# Tuning a nanobody against a nucleotidyltransferase domain

The target is a nucleotidyltransferase domain-containing protein from Enterobacteriaceae, and the sequence used here may be just one domain of it.

Target sequence: MKALVIFGSTARNERSFDSDIDMLGVYDKEKILSVSKESVSLFLYPETTLREKMVSGDLFALHLVKESIPIYGSDIIKDIYGSFKYKESYIV

The binder is a nanobody, a single antibody domain with three binding loops, CDR1 to CDR3.

Starting sequence: QLQLVESGGGLVQAGGSMRLSCAASGTIGSFLVGWHRQAPGKQRELVAKILDEAPLYDDSVKGRFTISRDNTKNTVYLQMNSLKVEDTAVYYCAARDRLGGGQVYWGQGTQVTVSS

The predicted pose of the binder on its target:
């Protein structure tokens, strides 16, 4: 695992009755995987998948760029997030 | 005011299958969406949730239930296979806005009854 971030309501220091700690990990396999233990949800993304979402302007990628807090691997995160490109248009 | 409407519940025999739908009144593609259930006399518990393309399941339903989403229809599904009497509950759809103030929206629930 090359990098780890916290995102969502935890990243914005907001809490709700049912909130889990949501984390995204960057790794070198080909599949998106998810693991849950206790109050933590970990979403494991291939680096290639994240880079593809960033350059395509995917809405989930936009969410990550705006609300992620790196725990470690911040240089890798900055590089991946820096490749983000807005789409020409978003359908509302 | 995002609204969520569940459908697809009903009566099914143990070992059977059922598919629940959660239709949203607006765009939910960036939301964390989940299914919860509440059996009589029990607390509401998470069954499955999905963020982007990544599903998560409670251990009690792994291998039997599949959560999926269709963002073109603003709809999230729960495919339930190999149903057990213990799966009997009211099933609720919930969505959490990841870009807003973390507000959680709940549906009204749909009853699932599994008979032996």
């Amino acid at each position: 695992m090359k990098a780890l971030v916290i995102f969502g309501s935890t990243a914005r220091n907001e809490r709700s009755f049912d909130s889990d700690i949501d984390m995204l990990g960057v790794y070198d396999k080909e599949k998106i995987l998810s693991v849950s233990k206790e109050s933590v949800s970990l979403f494991l993304y291939p680096e290639t998948t994240l880079r593809e979402k960033m350059v395509s302007g995917d809405l989930f990628a936009l969410h990550l760029v705006k609300e992620s807090i790196p725990i470690y691997g911040s240089d890798i995160i900055k590089d991946i997030y820096g490749s983000f490109k807005y789409k020409e248009s978003y359908i509302v | 005011q995002l609204q969520l409407v569940e459908s697809g519940g009903g009566l099914v025999q143990a070992g059977g299958s059922m598919r629940l739908s959660c239709a949203a009144s607006g765009t939910i593609g960036s939301f964390l969406v989940g299914w919860h259930r509440q059996a009589p006399g029990k607390q509401r518990e998470l069954v499955a949730k999905i963020l982007d393309e990544a599903p998560l399941y409670d251990d009690s339903v792994k291998g039997r239930f599949t959560i999926s989403r269709d963002n073109t229809k603003n709809t999230v599904y729960l495919q339930m296979n190999s149903l057990k009497v213990e799966d009997t509950a009211v099933y609720y759809c919930a969505a959490r806005d990841r870009l807003g103030g973390g507000q959680v929206y709940w549906g009204q629930g749909t009853q699932v009854t599994v008979s032996s």

The site on the target spans strands (including Asp22, Ser34, Ser41, Phe43 and Tyr45), helices (Lys53, Leu59, Phe60, His63 and Glu67) and loops (including Phe7, Phe17, Asp18 and Ile32). Numbering runs sequentially along each chain and follows no antibody scheme.

All structures and outcomes here come from comparing computed models of the interface, and none is measured. Each trial applies its swaps to the running best, initially the starting design.

## Trial 1: D52S+L56V

D52S+L56V is predicted to weaken binding and is dropped. In CDR2, Asp52 normally forms a salt bridge with target Lys53 and a hydrogen bond with Tyr45, while Leu56 lies against target Ser34, Val35, Ser36, Ser41 and Phe43. Shorter side chains may not reach these partners, but the variant cannot be placed reliably.

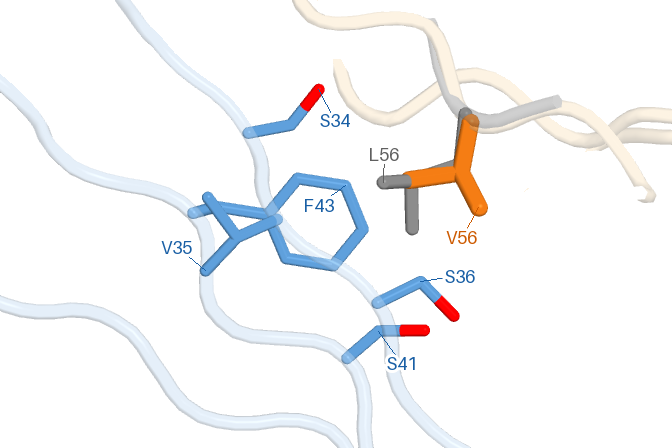
L56V beside target Ser34, Ser41 and Phe43, with the old side chain gray, the new one orange and target residues blue. The close-ups each come from a single predicted structure, whose polar contacts are dashed; the text goes by what most predictions agree on, which may be fewer bonds.

## Trial 2: D52M+L99R

D52M+L99R brings a large predicted loss, so the starting design stays. Methionine lacks the charge that pairs with target Lys53, and in CDR3 a charged arginine replaces the leucine resting on target His63. Without a dependable model of this complex, the new contacts are unknown.

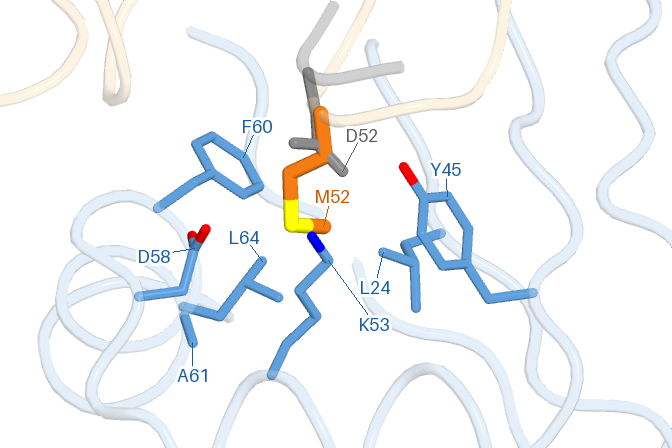
D52M among target Tyr45, Lys53, Asp58 and Phe60.

## Trial 3: R98G+G100R

With R98G+G100R, predicted affinity increases, and the variant becomes the running best. In CDR3, position 98 gives up its salt bridge with target Asp22 and its contacts with Gly8 and His63. Position 100, previously only grazing the target, now forms hydrogen bonds with target Ser9 and Glu67 and leans on Ile69.

Binder Lys49 picks up target Asp22 and Phe17, and binder Leu99 reaches target Phe7. The loop may settle better with its arginine moved, though neither swap can be credited alone.

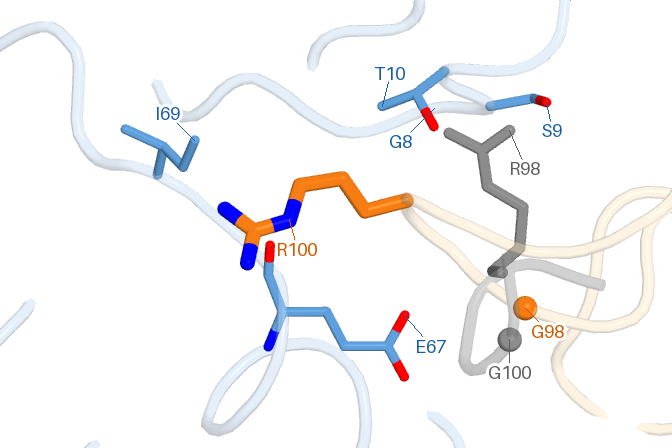
R98G+G100R near target Ser9, Glu67 and Ile69, with the old binder overlaid on the new pose.

## Trial 4: R100Y+V104S

R100Y+V104S leaves predicted affinity about level and is not kept. Tyr100 only brushes target Glu67, losing the arginine's hydrogen bonds. Further along CDR3, Ser104 trades valine's packing against target Phe17 for a hydrogen bond to its backbone, and binder Trp106 gains contact with that residue. These changes may cancel.

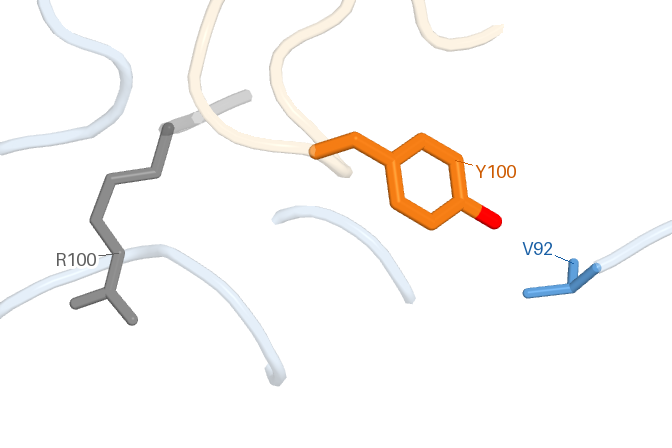
R100Y and target Val92, with the old binder overlaid on the new pose.

## Trial 5: S30R+K49R

S30R+K49R is predicted to diminish binding and is set aside. In CDR1, Arg30 loses the serine's contact with target Leu59. In CDR2, Arg49 keeps the hydrogen bond to target Ser41, but not the lysine's salt bridges with Asp18 and Asp22 or its contact with Phe17. Positive charge alone may not be enough here.

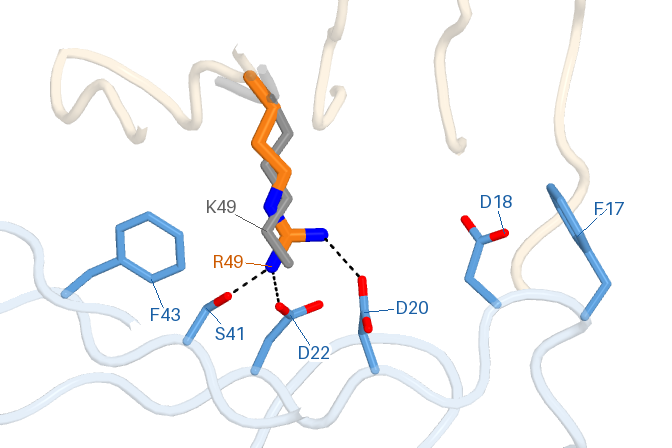
K49R among target Phe17, Asp18, Asp22 and Ser41.

## Trial 6: K49Y+D52I

Predicted affinity decreases sharply with K49Y+D52I, which is discarded. The nanobody sits differently, with Tyr49 against target Leu59 and Ile52 just skimming target Phe7 and Asp22. Both swaps remove charges that formed salt bridges, suggesting that those pairings help orient CDR2.

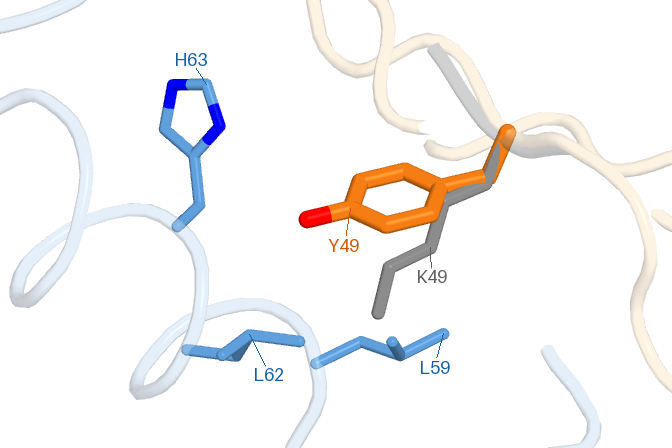
K49Y near target Leu59, Leu62 and His63, with the old binder overlaid on the new pose.

## Trial 7: A94M+L99M

A94M+L99M, both in CDR3, gives a predicted loss, and the running best stands. Leu99 nestles among target Phe7, Phe60, His63, Leu64 and Glu67, whereas Met99 retains only His63 and Glu67 and loses the backbone hydrogen bonds. Met94 gives up alanine's contact with target Phe17, as do binder Leu32, His36 and Lys49, so the longer side chain may disturb that cluster.

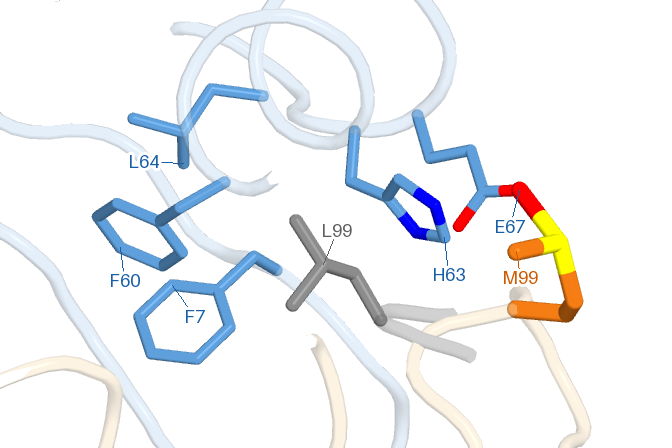
L99M among target Phe7, Phe60, His63, Leu64 and Glu67.

## Trial 8: L99T+G102R

L99T+G102R makes little difference to predicted binding and is not adopted. Thr99 loses leucine's hydrophobic packing but has backbone hydrogen bonds to target His63 and Glu67. Binder Arg100 also loses contacts. Arg102 reaches target Ser9, where glycine had no steady partner, and this may compensate.

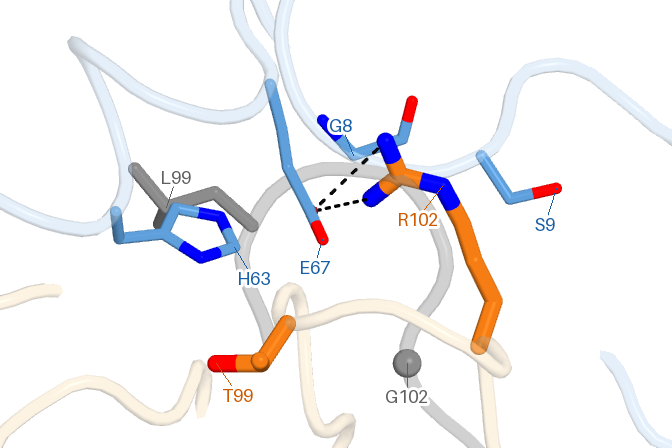
L99T+G102R near target Ser9, His63 and Glu67, with the old binder overlaid on the new pose.

## Trial 9: K49W+D52Q

K49W+D52Q is predicted to weaken binding greatly and is dropped. Bulky tryptophan cannot replace lysine's salt bridges with target Asp18 and Asp22, and neutral glutamine cannot form one with target Lys53. Lost charge pairing is a plausible cause, although no trustworthy arrangement emerges to check it against.

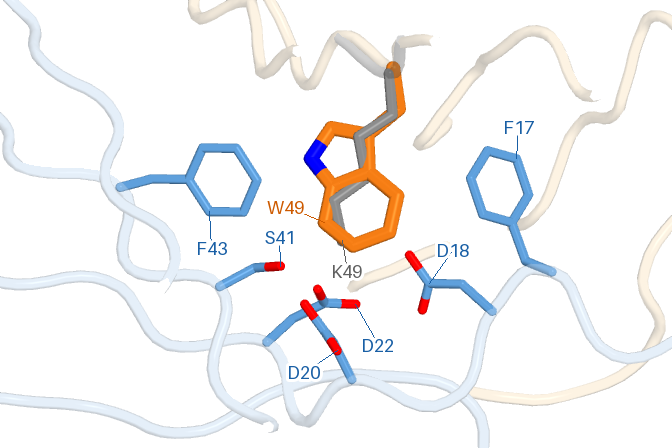
K49W near target Phe17, Asp18 and Asp22, with the variant overlaid on the earlier design's pose.

## Trial 10: F31I+E53D

F31I+E53D produces a predicted loss and is not kept. Glu53 in CDR2 rests on target Ile32 and pairs with target Lys53, which the shorter aspartate scarcely reaches. In CDR1, Ile31 finds target Phe60 and His63, where phenylalanine had no stable contact. Meanwhile binder Lys49 lets go of target Phe17 and Asp18, so the cost may be partly indirect.

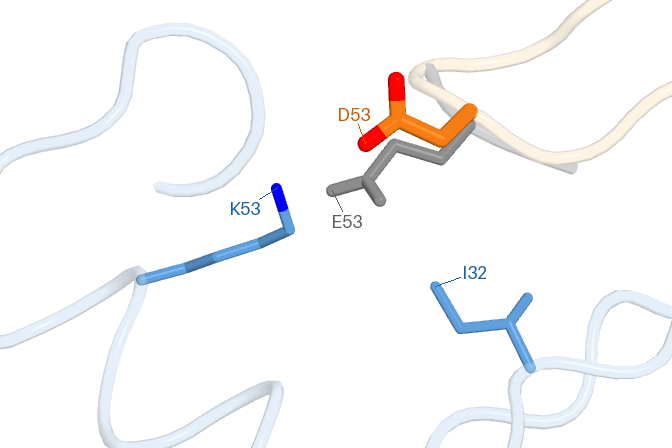
E53D beside target Ile32 and Lys53.

## Trial 11: G98A+V104W

Predicted affinity decreases with G98A+V104W, leaving the running best in place. Ala98 loses glycine's faint contact with target Glu67. Trp104 engages target Ser16 in place of Phe17, and binder Leu32, His36 and Lys49 all lose Phe17 too. The large ring may be hard to fit beside this target loop.

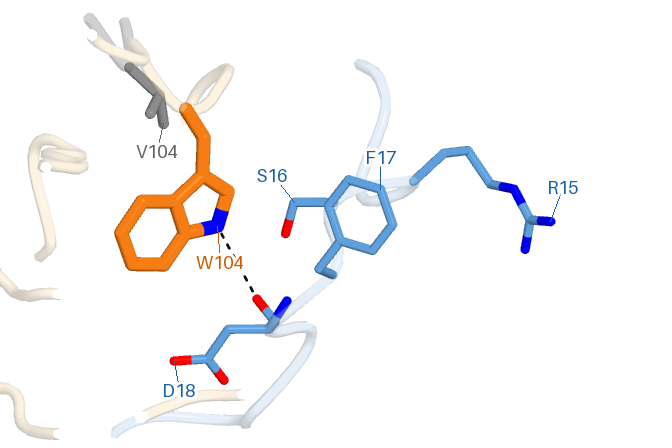
V104W beside target Arg15, Ser16, Phe17 and Asp18.

## Trial 12: L51H+P55H

L51H+P55H causes a large predicted loss and is discarded. The local CDR2 contacts do not explain it: His51 still meets target Phe7, Phe43 and Phe60, and His55 keeps the backbone hydrogen bond to target Ser34. Polar histidine may suit the aromatic patch poorly, or proline's rigidity may matter. Farther away, binder His36 and Lys49 lose contacts around target Phe17 and Asp18.

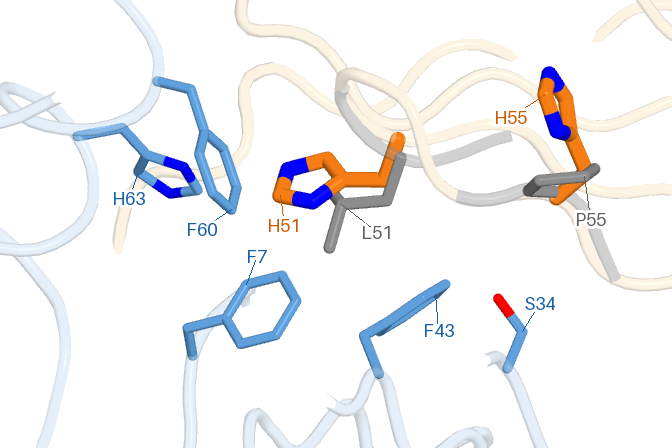
L51H+P55H with target Phe7, Ser34, Phe43 and Phe60.

## Trial 13: S30R+E53I

Predicted binding is essentially unchanged by S30R+E53I, so the running best stays. Position 30 moves from target Leu59 to His63. Ile53 keeps the contact with target Ile32 without glutamate's salt bridge, suggesting that this bridge is dispensable. The tolerance of S30R here also points toward K49R as the liability in trial 5, without proving it.

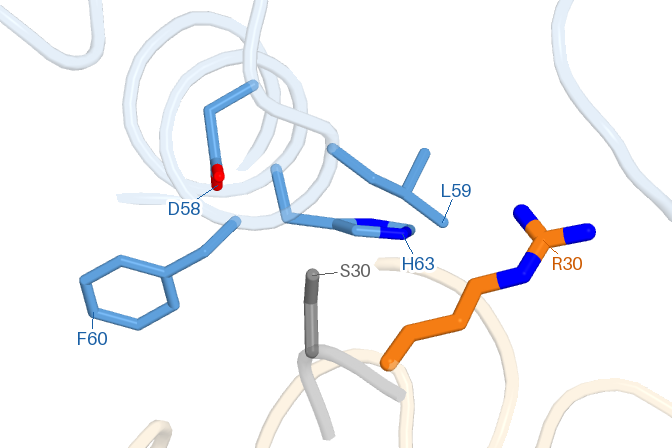
S30R near target Asp58, Leu59, Phe60 and His63.

## Trial 14: D52L+L56T

D52L+L56T is predicted to diminish binding severely and is set aside. Leucine is close to aspartate in size but cannot make its polar bonds to target Tyr45 and Lys53. Threonine offers less hydrophobic surface where Leu56 met target Ser34, Ser36 and Ser41. Either could matter, and the variant's placement is too uncertain to say more.

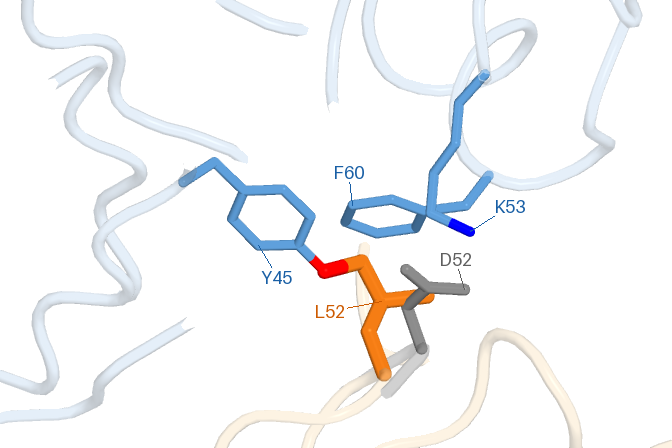
D52L beside target Tyr45, Lys53 and Phe60.

## Trial 15: D52F+V104F

A large predicted loss follows D52F+V104F, which is dropped. Aromatic rings replace both the aspartate paired with target Lys53 and the small valine against target Phe17. The complex cannot be modelled with confidence, but lost charge and added bulk would fit the earlier results at these positions.

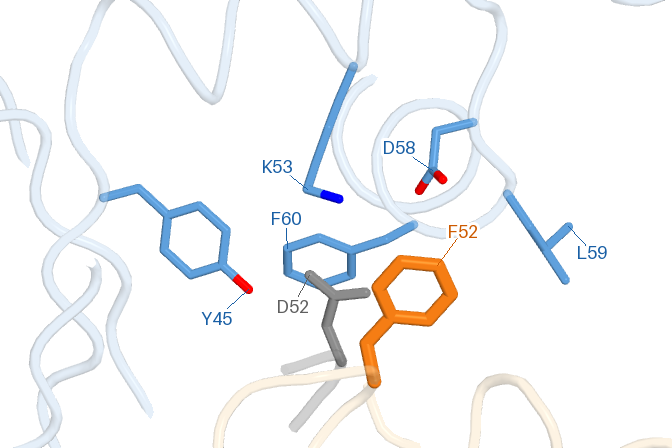
D52F among target Tyr45, Lys53, Asp58 and Phe60.

## Trial 16: D97L+V104D

D97L+V104D is predicted to boost binding and becomes the running best. In CDR3, Asp97 had no lasting target contact, while Leu97 lies against target Leu59 and His63. Asp104 only grazes target Ser16 and Phe17, giving up valine's packing.

Elsewhere, binder Ser30 gains a hydrogen bond to target Asp58, binder Asp52 no longer sits near that like charge, and binder Glu53 loses its salt bridge. New hydrophobic contact and reduced repulsion plausibly outweigh the losses, though the swaps are not tested separately.

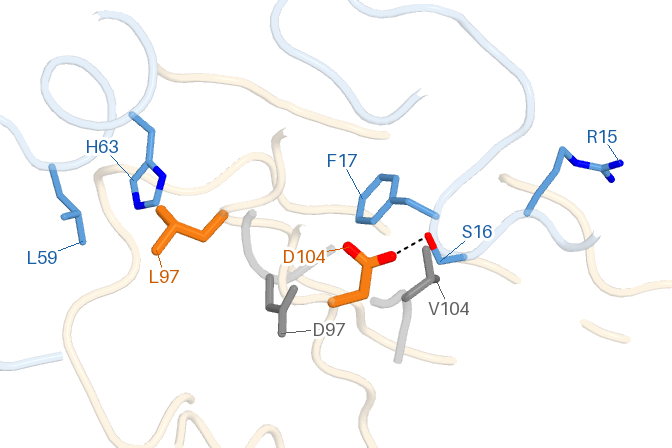
D97L+V104D with target Ser16, Phe17, Leu59 and His63.

## Trial 17: D52S+L97Y

With D52S+L97Y, predicted affinity decreases steeply, and the running best holds. Ser52 touches target Phe60 but loses aspartate's bonds to Tyr45 and Lys53. Tyr97 finds no steady partner where leucine covered target Leu59 and His63. Both a polar anchor and a hydrophobic contact disappear, which may explain the size of the drop.

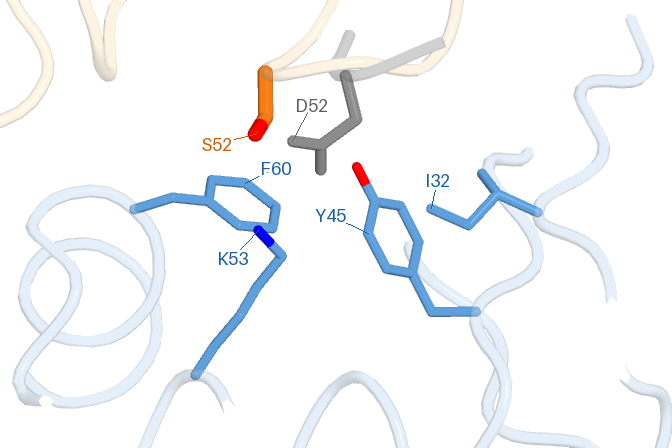
D52S among target Ile32, Tyr45, Lys53 and Phe60.

## Trial 18: A54T+L99V

A54T+L99V has roughly no effect on predicted affinity and is not kept. In CDR2, Thr54 adds target Phe43 to alanine's contact with Ile32. Val99 leaves target Phe7 and Glu67 and only skims Leu59 and Tyr90. The nanobody shifts, with its Phe31 gaining contacts as its Ser30 loses them, apparently an even trade.

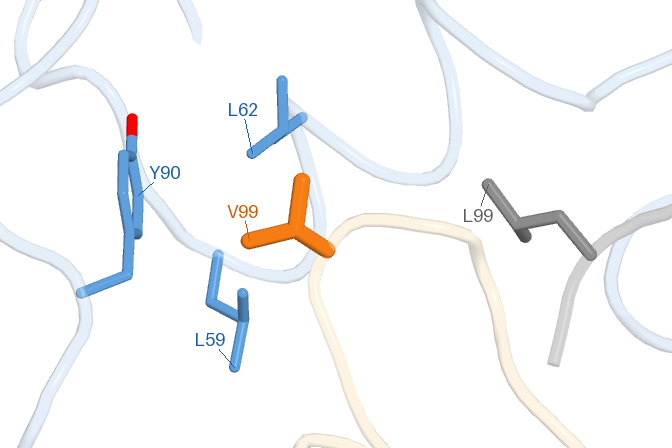
L99V near target Leu59, Leu62 and Tyr90, with the old binder overlaid on the new pose.

## The resulting design

The overall best is the design from trial 16, which carries D97L+R98G+G100R+V104D. It shows a large predicted gain over the start, and its interface is modelled with moderate confidence.

Final sequence: QLQLVESGGGLVQAGGSMRLSCAASGTIGSFLVGWHRQAPGKQRELVAKILDEAPLYDDSVKGRFTISRDNTKNTVYLQMNSLKVEDTAVYYCAARLGLRGGQDYWGQGTQVTVSS

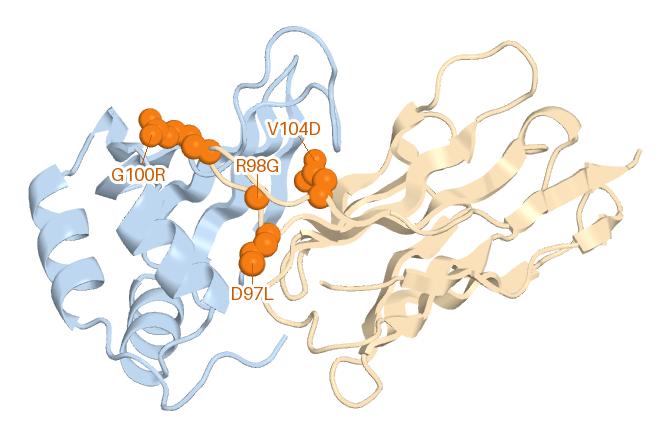
The final complex, with the target pale blue, the binder pale orange and side chains that differ from the start as orange spheres.

## What this target wants from a binder

The predictions favor a CDR2 that matches the target's charges. Binder Lys49 pairs with target Asp18 and Asp22, and binder Asp52 bonds to target Lys53 and Tyr45. Every trial replacing either gives a predicted loss, although always alongside another swap. Hydrophobic leucines complete this core, with Leu51 on the target's aromatic patch and Leu56 on its strands, while the backbone of Pro55 bonds to target Ser34.

In CDR3, the predictions favor Gly98 together with Arg100, whose backbone bonds to target Glu67, and Asp104 together with Leu97, which covers target Leu59 and His63. They also favor keeping target Phe17 surrounded by binder Leu32, His36, Lys49, Arg96 and the small Ala94.

Binder positions 30, 53, 54 and 99 appear more forgiving, each accepting at least one swap in a pair with little predicted change. The changes to avoid, on this evidence, are replacing Lys49 (even with arginine) or Asp52, putting histidines at 51 and 55 together, and probably adding bulk at 94 or 104.